# Minibinder variants against an HTH cro/C1-type domain-containing protein

The target is an HTH cro/C1-type domain-containing protein from Enterobacterales.

Target sequence: MKRSHDTVIINHRLINRQGNTVIGKRLRLARVNVGLTQAELGRQAGIDEESAGARVSQYEKETHAPDFKLVCRFAAVLDVPEAYFYAVDDDLATLILQYHRYKKNNPNSTLLITPQ

Starting binder sequence: ESEEEREKNNEAIRRMAAAIIGDPSRVKRYEKNGITKFGGPDKNGKTWILIYADGDKIHLIIMTKEKFEEEVQ

Predicted structure:
Amino acid sequence: MKRSHDTVIINHRLINRQGNTVIGKRLRLARVNVGLTQAELGRQAGIDEESAGARVSQYEKETHAPDFKLVCRFAAVLDVPEAYFYAVDDDLATLILQYHRYKKNNPNSTLLITPQ
Amino acid sequence: ESEEEREKNNEAIRRMAAAIIGDPSRVKRYEKNGITKFGGPDKNGKTWILIYADGDKIHLIIMTKEKFEEEVQ
């Protein structure tokens, strides 16, 4: 049982402190899209083979959070930007993925934002 | 560039427009001077977004409705 009063006020996001991450949702979606099992993803990300599936399952269920270096390894295996895992807003996550996909197919392209 | 690759690139651009605007139903496709463009208004109708690829540049142009109408005609 997590302590019910171990709360840190972070910019008025109290109700989402322990469930405010989207890493599990993003990880599952990206993994399924690539066609990997949880064990295969964990192993390719450098998790010991004997615990790879269980640990990825825990990360997807958000019972445990991966550290940033592990998130970067997941990102590399799944071919998504690491920022994708931290984009709480689904529209931002979509923008990140689509820009990544476009940039892969067009590596010389650059983005110009022109406020008029 | 194959037709299949062009379609994938256009779909990525369209989805970027939809994500920025926040509603895919407000995104429309335009053809001007051989360039496919996607855009429409944000939720408030005050800001209009146009996004397209031209050469090595992905243009994201933020403008008024009046400028948008001039740009896509």
């Amino acid at each position: 049982m997590k302590r019910s009063h171990d709360t840190v006020i972070i910019n008025h996001r109290l109700i989402n402190r322990q469930g405010n991450t989207v890493i599990g949702k993003r990880l599952r979606l990206a993994r399924v899209n690539v066609g990997l099992t949880q064990a295969e993803l964990g192993r390719q990300a450098g998790i010991d083979e004997e615990s790879a599936g269980a640990r990825v399952s825990q990360y997807e269920k958000e019972t445990h959070a991966p550290d940033f270096k592990l998130v970067c390894r997941f990102a590399a295996v799944l071919d998504v930007p690491e920022a994708y895992f931290y984009a709480v807003d689904d529209d931002l996550a979509t923008l990140i993925l689509q820009y990544h996909r476009y940039k892969k197919n067009n590596p010389n392209s650059t983005l110009l934002i022109t406020p008029q | 560039e194959s037709e299949e690759e062009r379609e994938k690139n256009n779909e990525a651009i369209r989805r970027m427009a939809a994500a920025i605007i926040g509603d895919p139903s407000r995104v429309k496709r335009y053809e001007k001077n051989g360039i496919t463009k996607f855009g429409g208004p944000d939720k408030n109708g005050k800001t209009w977004i146009l996004i397209y690829a031209d050469g090595d540049k992905i243009h994201l142009i933020i403008m008024t409705k009046e400028k948008f109408e001039e740009e896509v005609q």

All structures and binding outcomes here are computed predictions, and none comes from a measurement.

## Round 1: N9F/I13L/I61T

In the starting binder, the initial running best, N9 and I13 of the first helix rest against target Y102, and N9 hydrogen-bonds to target N106. I61, on the fourth strand, contacts target T114. When N9F/I13L/I61T is introduced, predicted binding is greatly weakened. No reliable complex emerges. Losing the N9 hydrogen bond may contribute, but this round cannot separate the swaps.

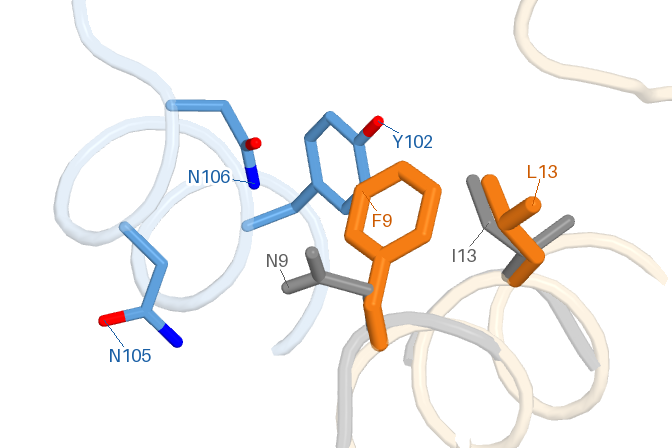
N9F and I13L overlaid on the earlier pose, with old side chains gray, new ones orange and target Y102, N105 and N106 blue. Here and below, any dashes link polar atoms that lie close in one sampled model; the text counts only contacts that most of the models share.

## Round 2: I58H

Binder I58, on the fourth strand, sits among target Y99, Y102, S109 and L111, while its backbone pairs with target T110 and L112. With I58H in place, the target is predicted to be engaged far worse than by the running best. The binder cannot be placed with confidence. A polar ring probably suits this largely hydrophobic site poorly.

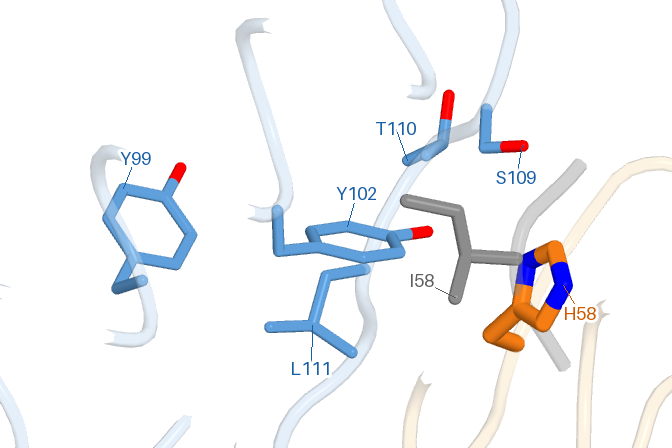
I58H with target Y99, Y102 and L111.

## Round 3: A53M/L60F/I61N

Binder A53, on the third strand, grazes target Y102. On the fourth, L60 contacts target I113 and I61 contacts target T114. Predicted binding with A53M/L60F/I61N goes down sharply. There is no dependable bound structure, so contacts cannot show which swap is responsible.

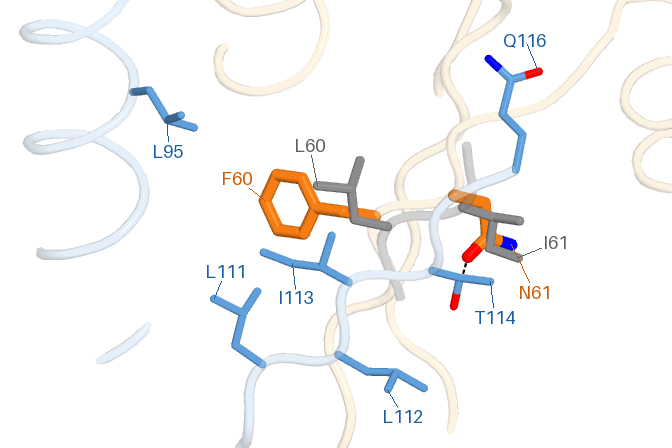
L60F and I61N with target L111, I113 and T114.

## Round 4: I13L/R15L/K57H

On the binder helix, I13 meets target Y102, and R15 lies against target Q98, near the like-charged target R101. Strand residue K57 brushes target T110 and L112. I13L/R15L/K57H is expected to leave affinity about intact and is not kept.

L13 and L15 retain the packing, and H57 hydrogen-bonds to target T110 and rests on L112, but binder M16 loses target Y102. Gains and losses may cancel. The tolerance of I13L here suggests that it is not the main problem in round 1.

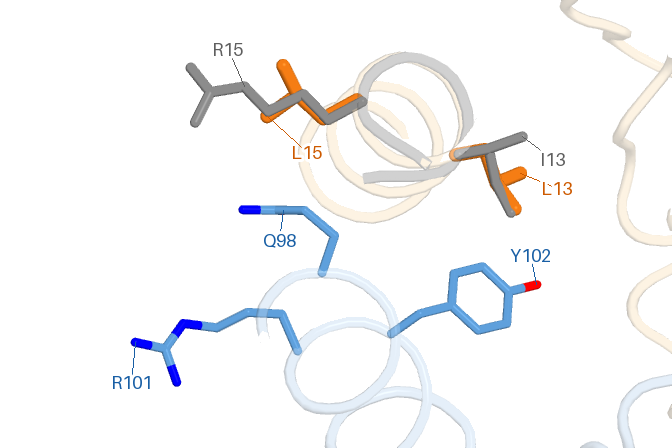
R15L and I13L with target Q98, R101 and Y102.

## Round 5: I61H

Binder I61 lies against T114 on the target's strand. When I61H is introduced into the running best, modelled binding is essentially unchanged, and the swap is not retained. H61 keeps that contact and adds a hydrogen bond to target Q116. The position apparently accepts a polar ring, and the new bond may only replace one to water.

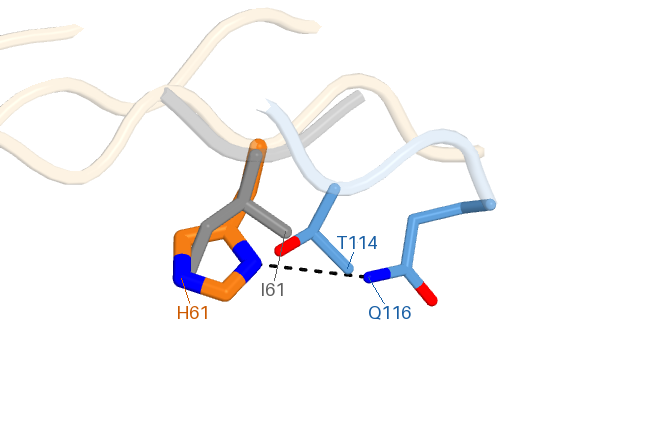
I61H with target T114 and Q116.

## Round 6: A19K/G55Y/K57Y

Binder helix residue A19 fits against target D91, T94 and L95. Binder G55, in a loop, skims target S109, as K57 does target T110 and L112. With A19K/G55Y/K57Y in place, computed engagement is far worse than for the running best. The bound arrangement is uncertain. Each swap adds bulk, so crowding is plausible, as is strain from replacing a loop glycine.

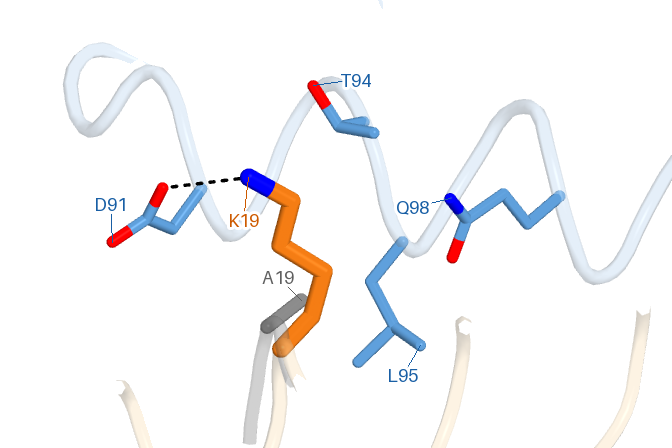
A19K with target D91, T94 and L95.

## Round 7: I58V

This swap trims a carbon from binder I58, which touches target Y99, Y102, S109 and L111. Predicted binding with I58V stays about level, and the starting design remains the running best. V58 loses target Y99 and S109 but keeps Y102, L111 and the backbone pairing, which appear to be sufficient.

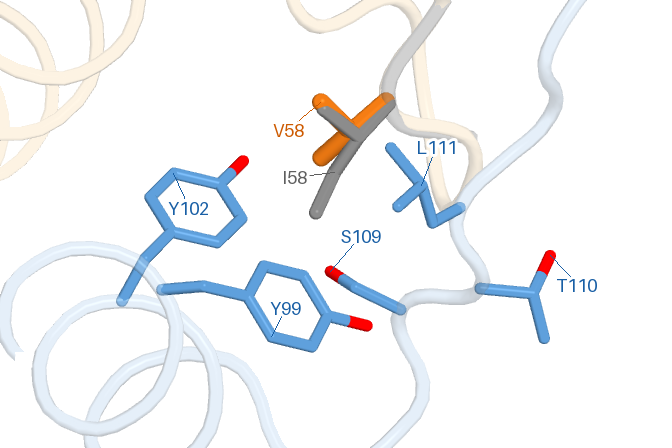
I58V with target Y99, Y102, S109 and L111.

## Round 8: A53L

Binder A53 makes only glancing contact with target Y102 from the third strand. A53L is expected to lower affinity for the target. No trustworthy placement is available to explain this, although leucine may need more room than the site offers.

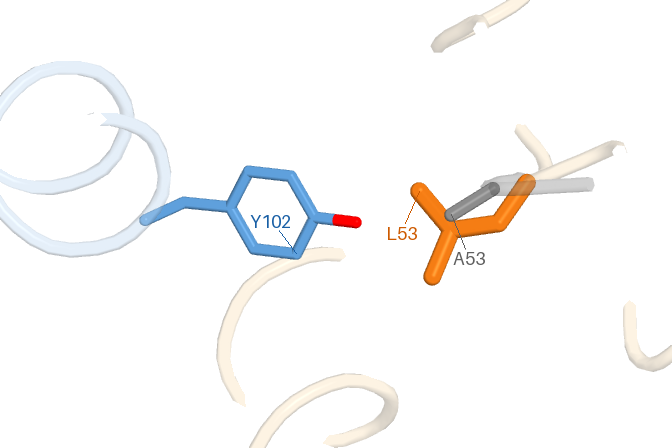
A53L with target Y102.

## Round 9: N9L

Binder N9 leans on target Y102 and hydrogen-bonds to target N106. When N9L is introduced into the running best, predicted binding is severely weakened. The complex is no longer well defined. Leucine is similar in size to asparagine but has no side-chain hydrogen-bonding group, which points to the amide as the important feature.

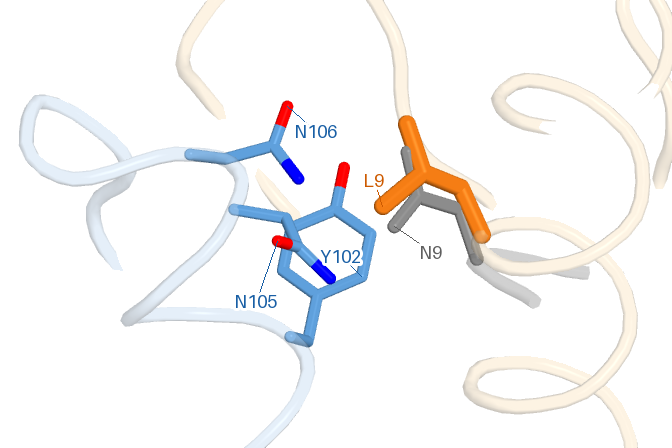
N9L with target Y102, N105 and N106.

## Round 10: I58L

This swap moves the branch point of binder I58, the strand residue facing target Y99, Y102, S109 and L111. With I58L in place, the target is predicted to be engaged better, and the variant becomes the running best.

L58 keeps target Y99, Y102 and L111 and the backbone pairing. It no longer touches target S109, and binder A12 and D56 loosen from target Y102 and N108, respectively. The contacts do not explain the gain, though leucine's shape may fit more comfortably.

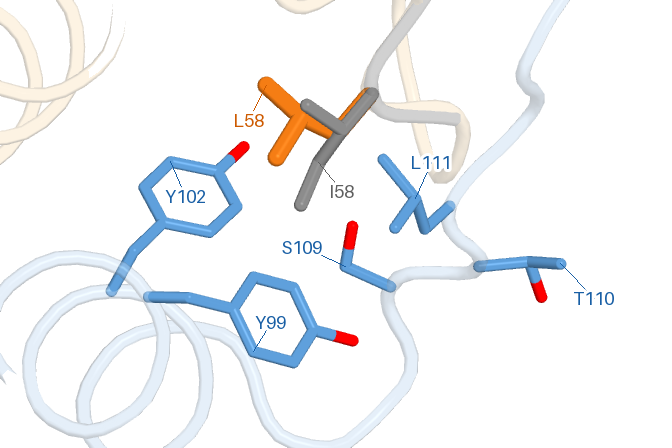
I58L with target Y99, Y102, S109 and L111.

## Round 11: L60F

Binder L60 rests on target I113 and forms backbone hydrogen bonds with target L112 and T114. Modelled binding with L60F goes down. F60 preserves these interactions and also reaches target L111, so no lost contact accounts for the drop. The aromatic ring may be too bulky beside the paired strands.

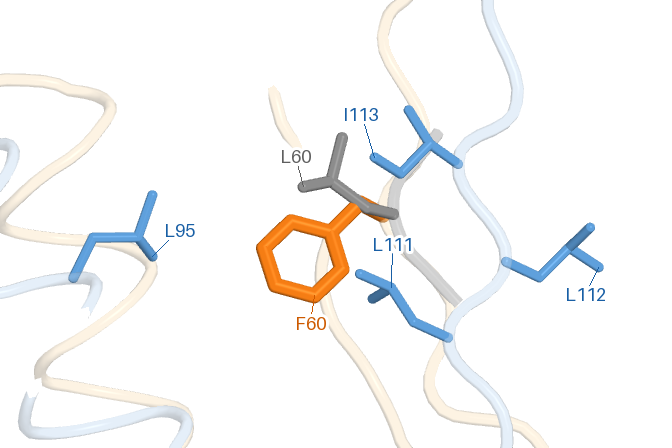
L60F with target L95, L111, L112 and I113.

## Round 12: M16E/K57M/L60W

Binder M16 nestles among L95, Q98, Y99 and Y102 of the target helix. On the binder strand, K57 now contacts target L112, and L60 contacts target I113. M16E/K57M/L60W is expected to lower affinity greatly. The prediction settles on no reliable complex. Burying a charge at position 16 is probably costly, but the tryptophan or methionine could also contribute.

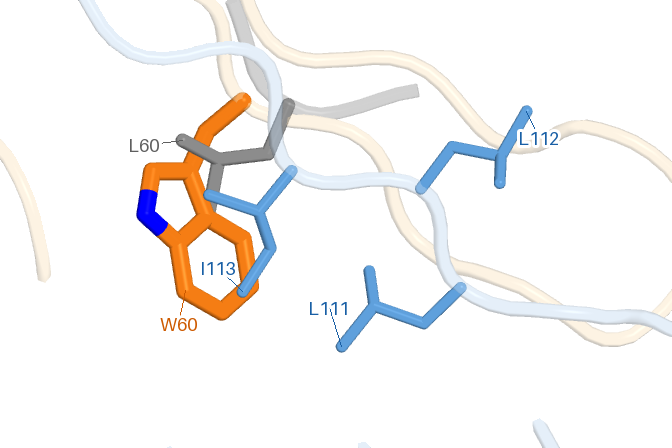
L60W overlaid on the earlier pose, with target L111, L112 and I113.

## Round 13: A12I

In the running best, binder helix residue A12 only just reaches target Q98 and Y102. When A12I is introduced, predicted binding is improved, and the swap is carried forward with I58L. I12 sits firmly against target Q98, R101 and Y102. It likely fills space that alanine leaves open, covering the tyrosine ring and the aliphatic parts of the polar side chains.

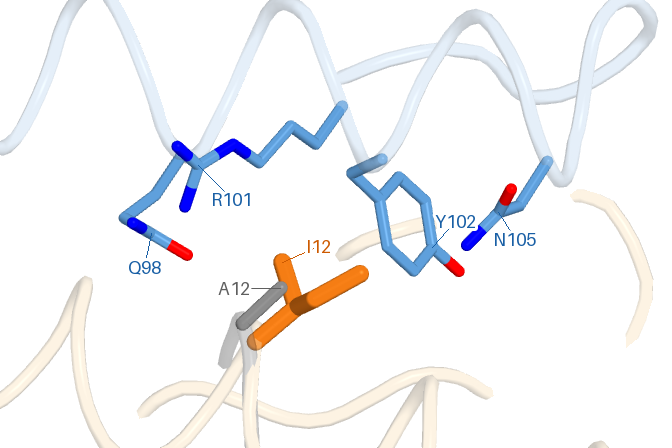
A12I with target Q98, R101 and Y102.

## Round 14: A19K/L60W/K67L

Binder A19 faces target D91, T94 and L95, and L60 faces target I113. K67, in the binder's second helix, has no consistent partner. With A19K/L60W/K67L in place, modelled engagement is far worse than for the running best.

K19 forms a salt bridge with target D91, W60 adds target L111, and L67 grazes target Q116. Binder D56 regains target N108, while R15 leaves target Q98 and R101. Bulk at position 19 or 60 may outweigh the added contacts, the latter in keeping with L60F, but neither swap is isolated.

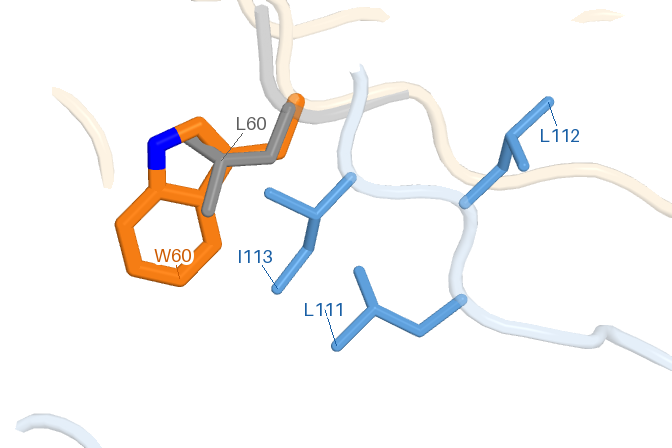
L60W with target L111, L112 and I113.

## Round 15: N9L

In the binder carrying A12I/I58L, N9 still touches target Y102 and hydrogen-bonds to target N106. Computed binding with N9L goes down steeply. L9 gives up both interactions and lies against target N105 instead. This agrees with round 9 and suggests that hydrophobic contact cannot substitute for the amide.

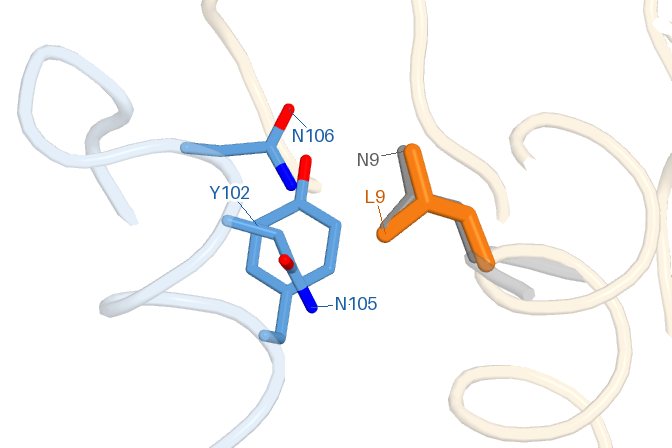
N9L with target Y102, N105 and N106.

## Round 16: I12S

Binder I12 covers Q98, R101 and Y102 on the target helix. I12S is expected to lower affinity for the target. S12 makes only marginal contact with those residues. Both serine and alanine thus trail isoleucine, supporting the inference that this position benefits from a larger nonpolar side chain.

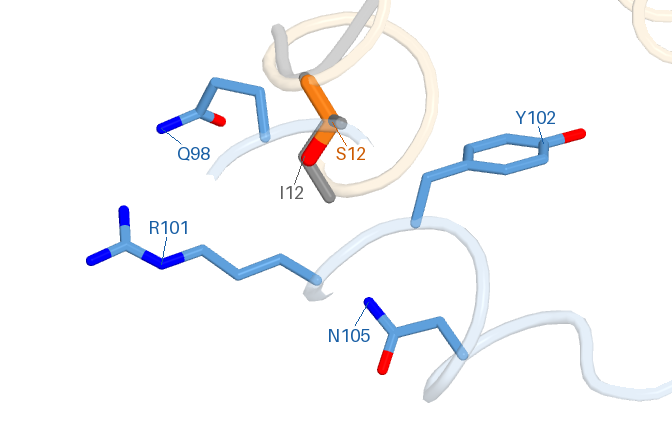
I12S with target Q98, R101 and Y102.

## Round 17: E5Q/K8E/M63L

In the binder's first helix, E5 has no lasting target contact and K8 brushes target N105. Binder strand residue M63 lightly touches target Q116. When E5Q/K8E/M63L is introduced into the running best, predicted binding is improved, and all three swaps are kept.

E8 hydrogen-bonds to target N105, and binder I62 gains contact with target P115. Q5 stays off the interface, and L63 remains peripheral. The new bond, and an acid replacing a base in the vicinity of target R101, may help, but no single swap can be credited.

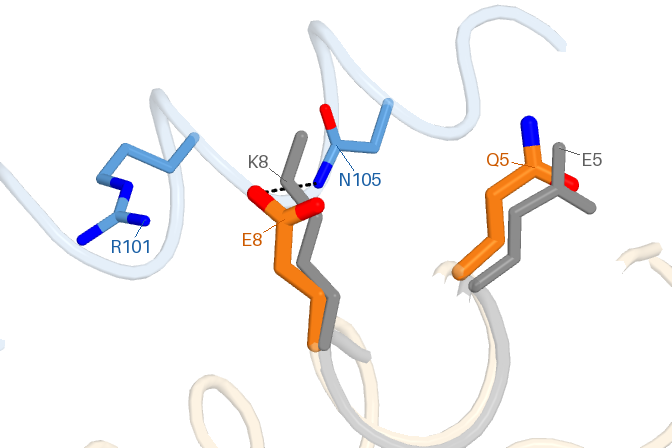
K8E and E5Q with target R101 and N105.

## Round 18: K28E

Binder K28, on the first strand, makes no regular contact with the target. With K28E in place, the target is predicted to be engaged about as well as by the running best, and the swap is not kept. E28 also lies off the interface, which probably explains why reversing the charge matters little.

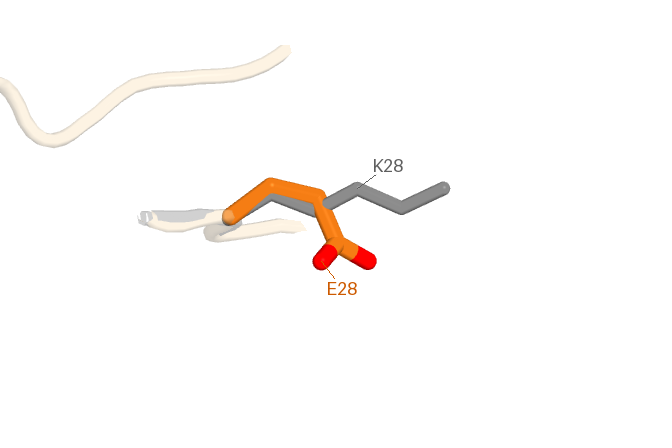
K28E, with no target residue near enough to be drawn.

## The overall best design

The best design carries E5Q/K8E/A12I/I58L/M63L. It is predicted to bind far better than the starting design, and its interface is modelled with confidence.

Final binder sequence: ESEEQREENNEIIRRMAAAIIGDPSRVKRYEKNGITKFGGPDKNGKTWILIYADGDKLHLIILTKEKFEEEVQ

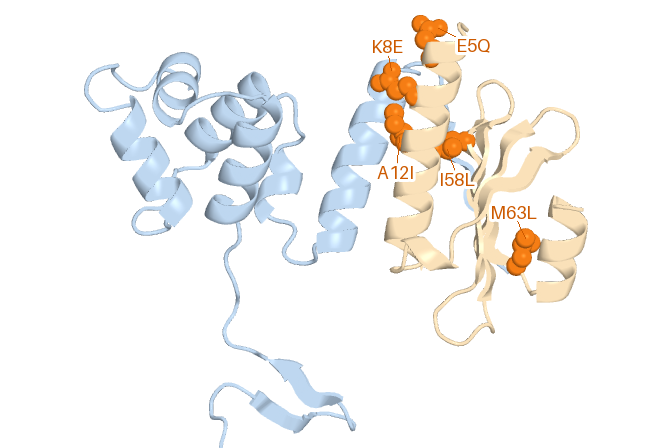
The whole final complex, with the target pale blue, the binder pale orange and side chains that differ from the start as orange spheres.

## What the predictions favor

The predictions favor a binder that lays a helix along the target helix from D91 to N105 and pairs a strand with target T110 to Q116. Backbone hydrogen bonds from binder positions 56, 58, 60 and 62 hold that pairing. Target Y102 is central, contacted by binder positions 9, 12, 13, 16 and 58.

On the binder helix, the favored residues are asparagine at 9, which hydrogen-bonds to target N105 and N106 in the final design, and a sizeable aliphatic residue such as isoleucine at 12. Nonpolar M16, A19 and I20 cover target L95, and E8 bonds to target N105, although none of these is tested alone. On the binder strand, leucine is preferred at 58, ahead of isoleucine and valine, and also at 60. Position 61 accepts isoleucine or histidine.

The predictions argue against leucine at binder positions 9 and 53, small residues at 12, histidine at 58 and aromatic bulk at 60. Charges at 16 and 19 also look unfavorable, though that evidence comes only from combined swaps.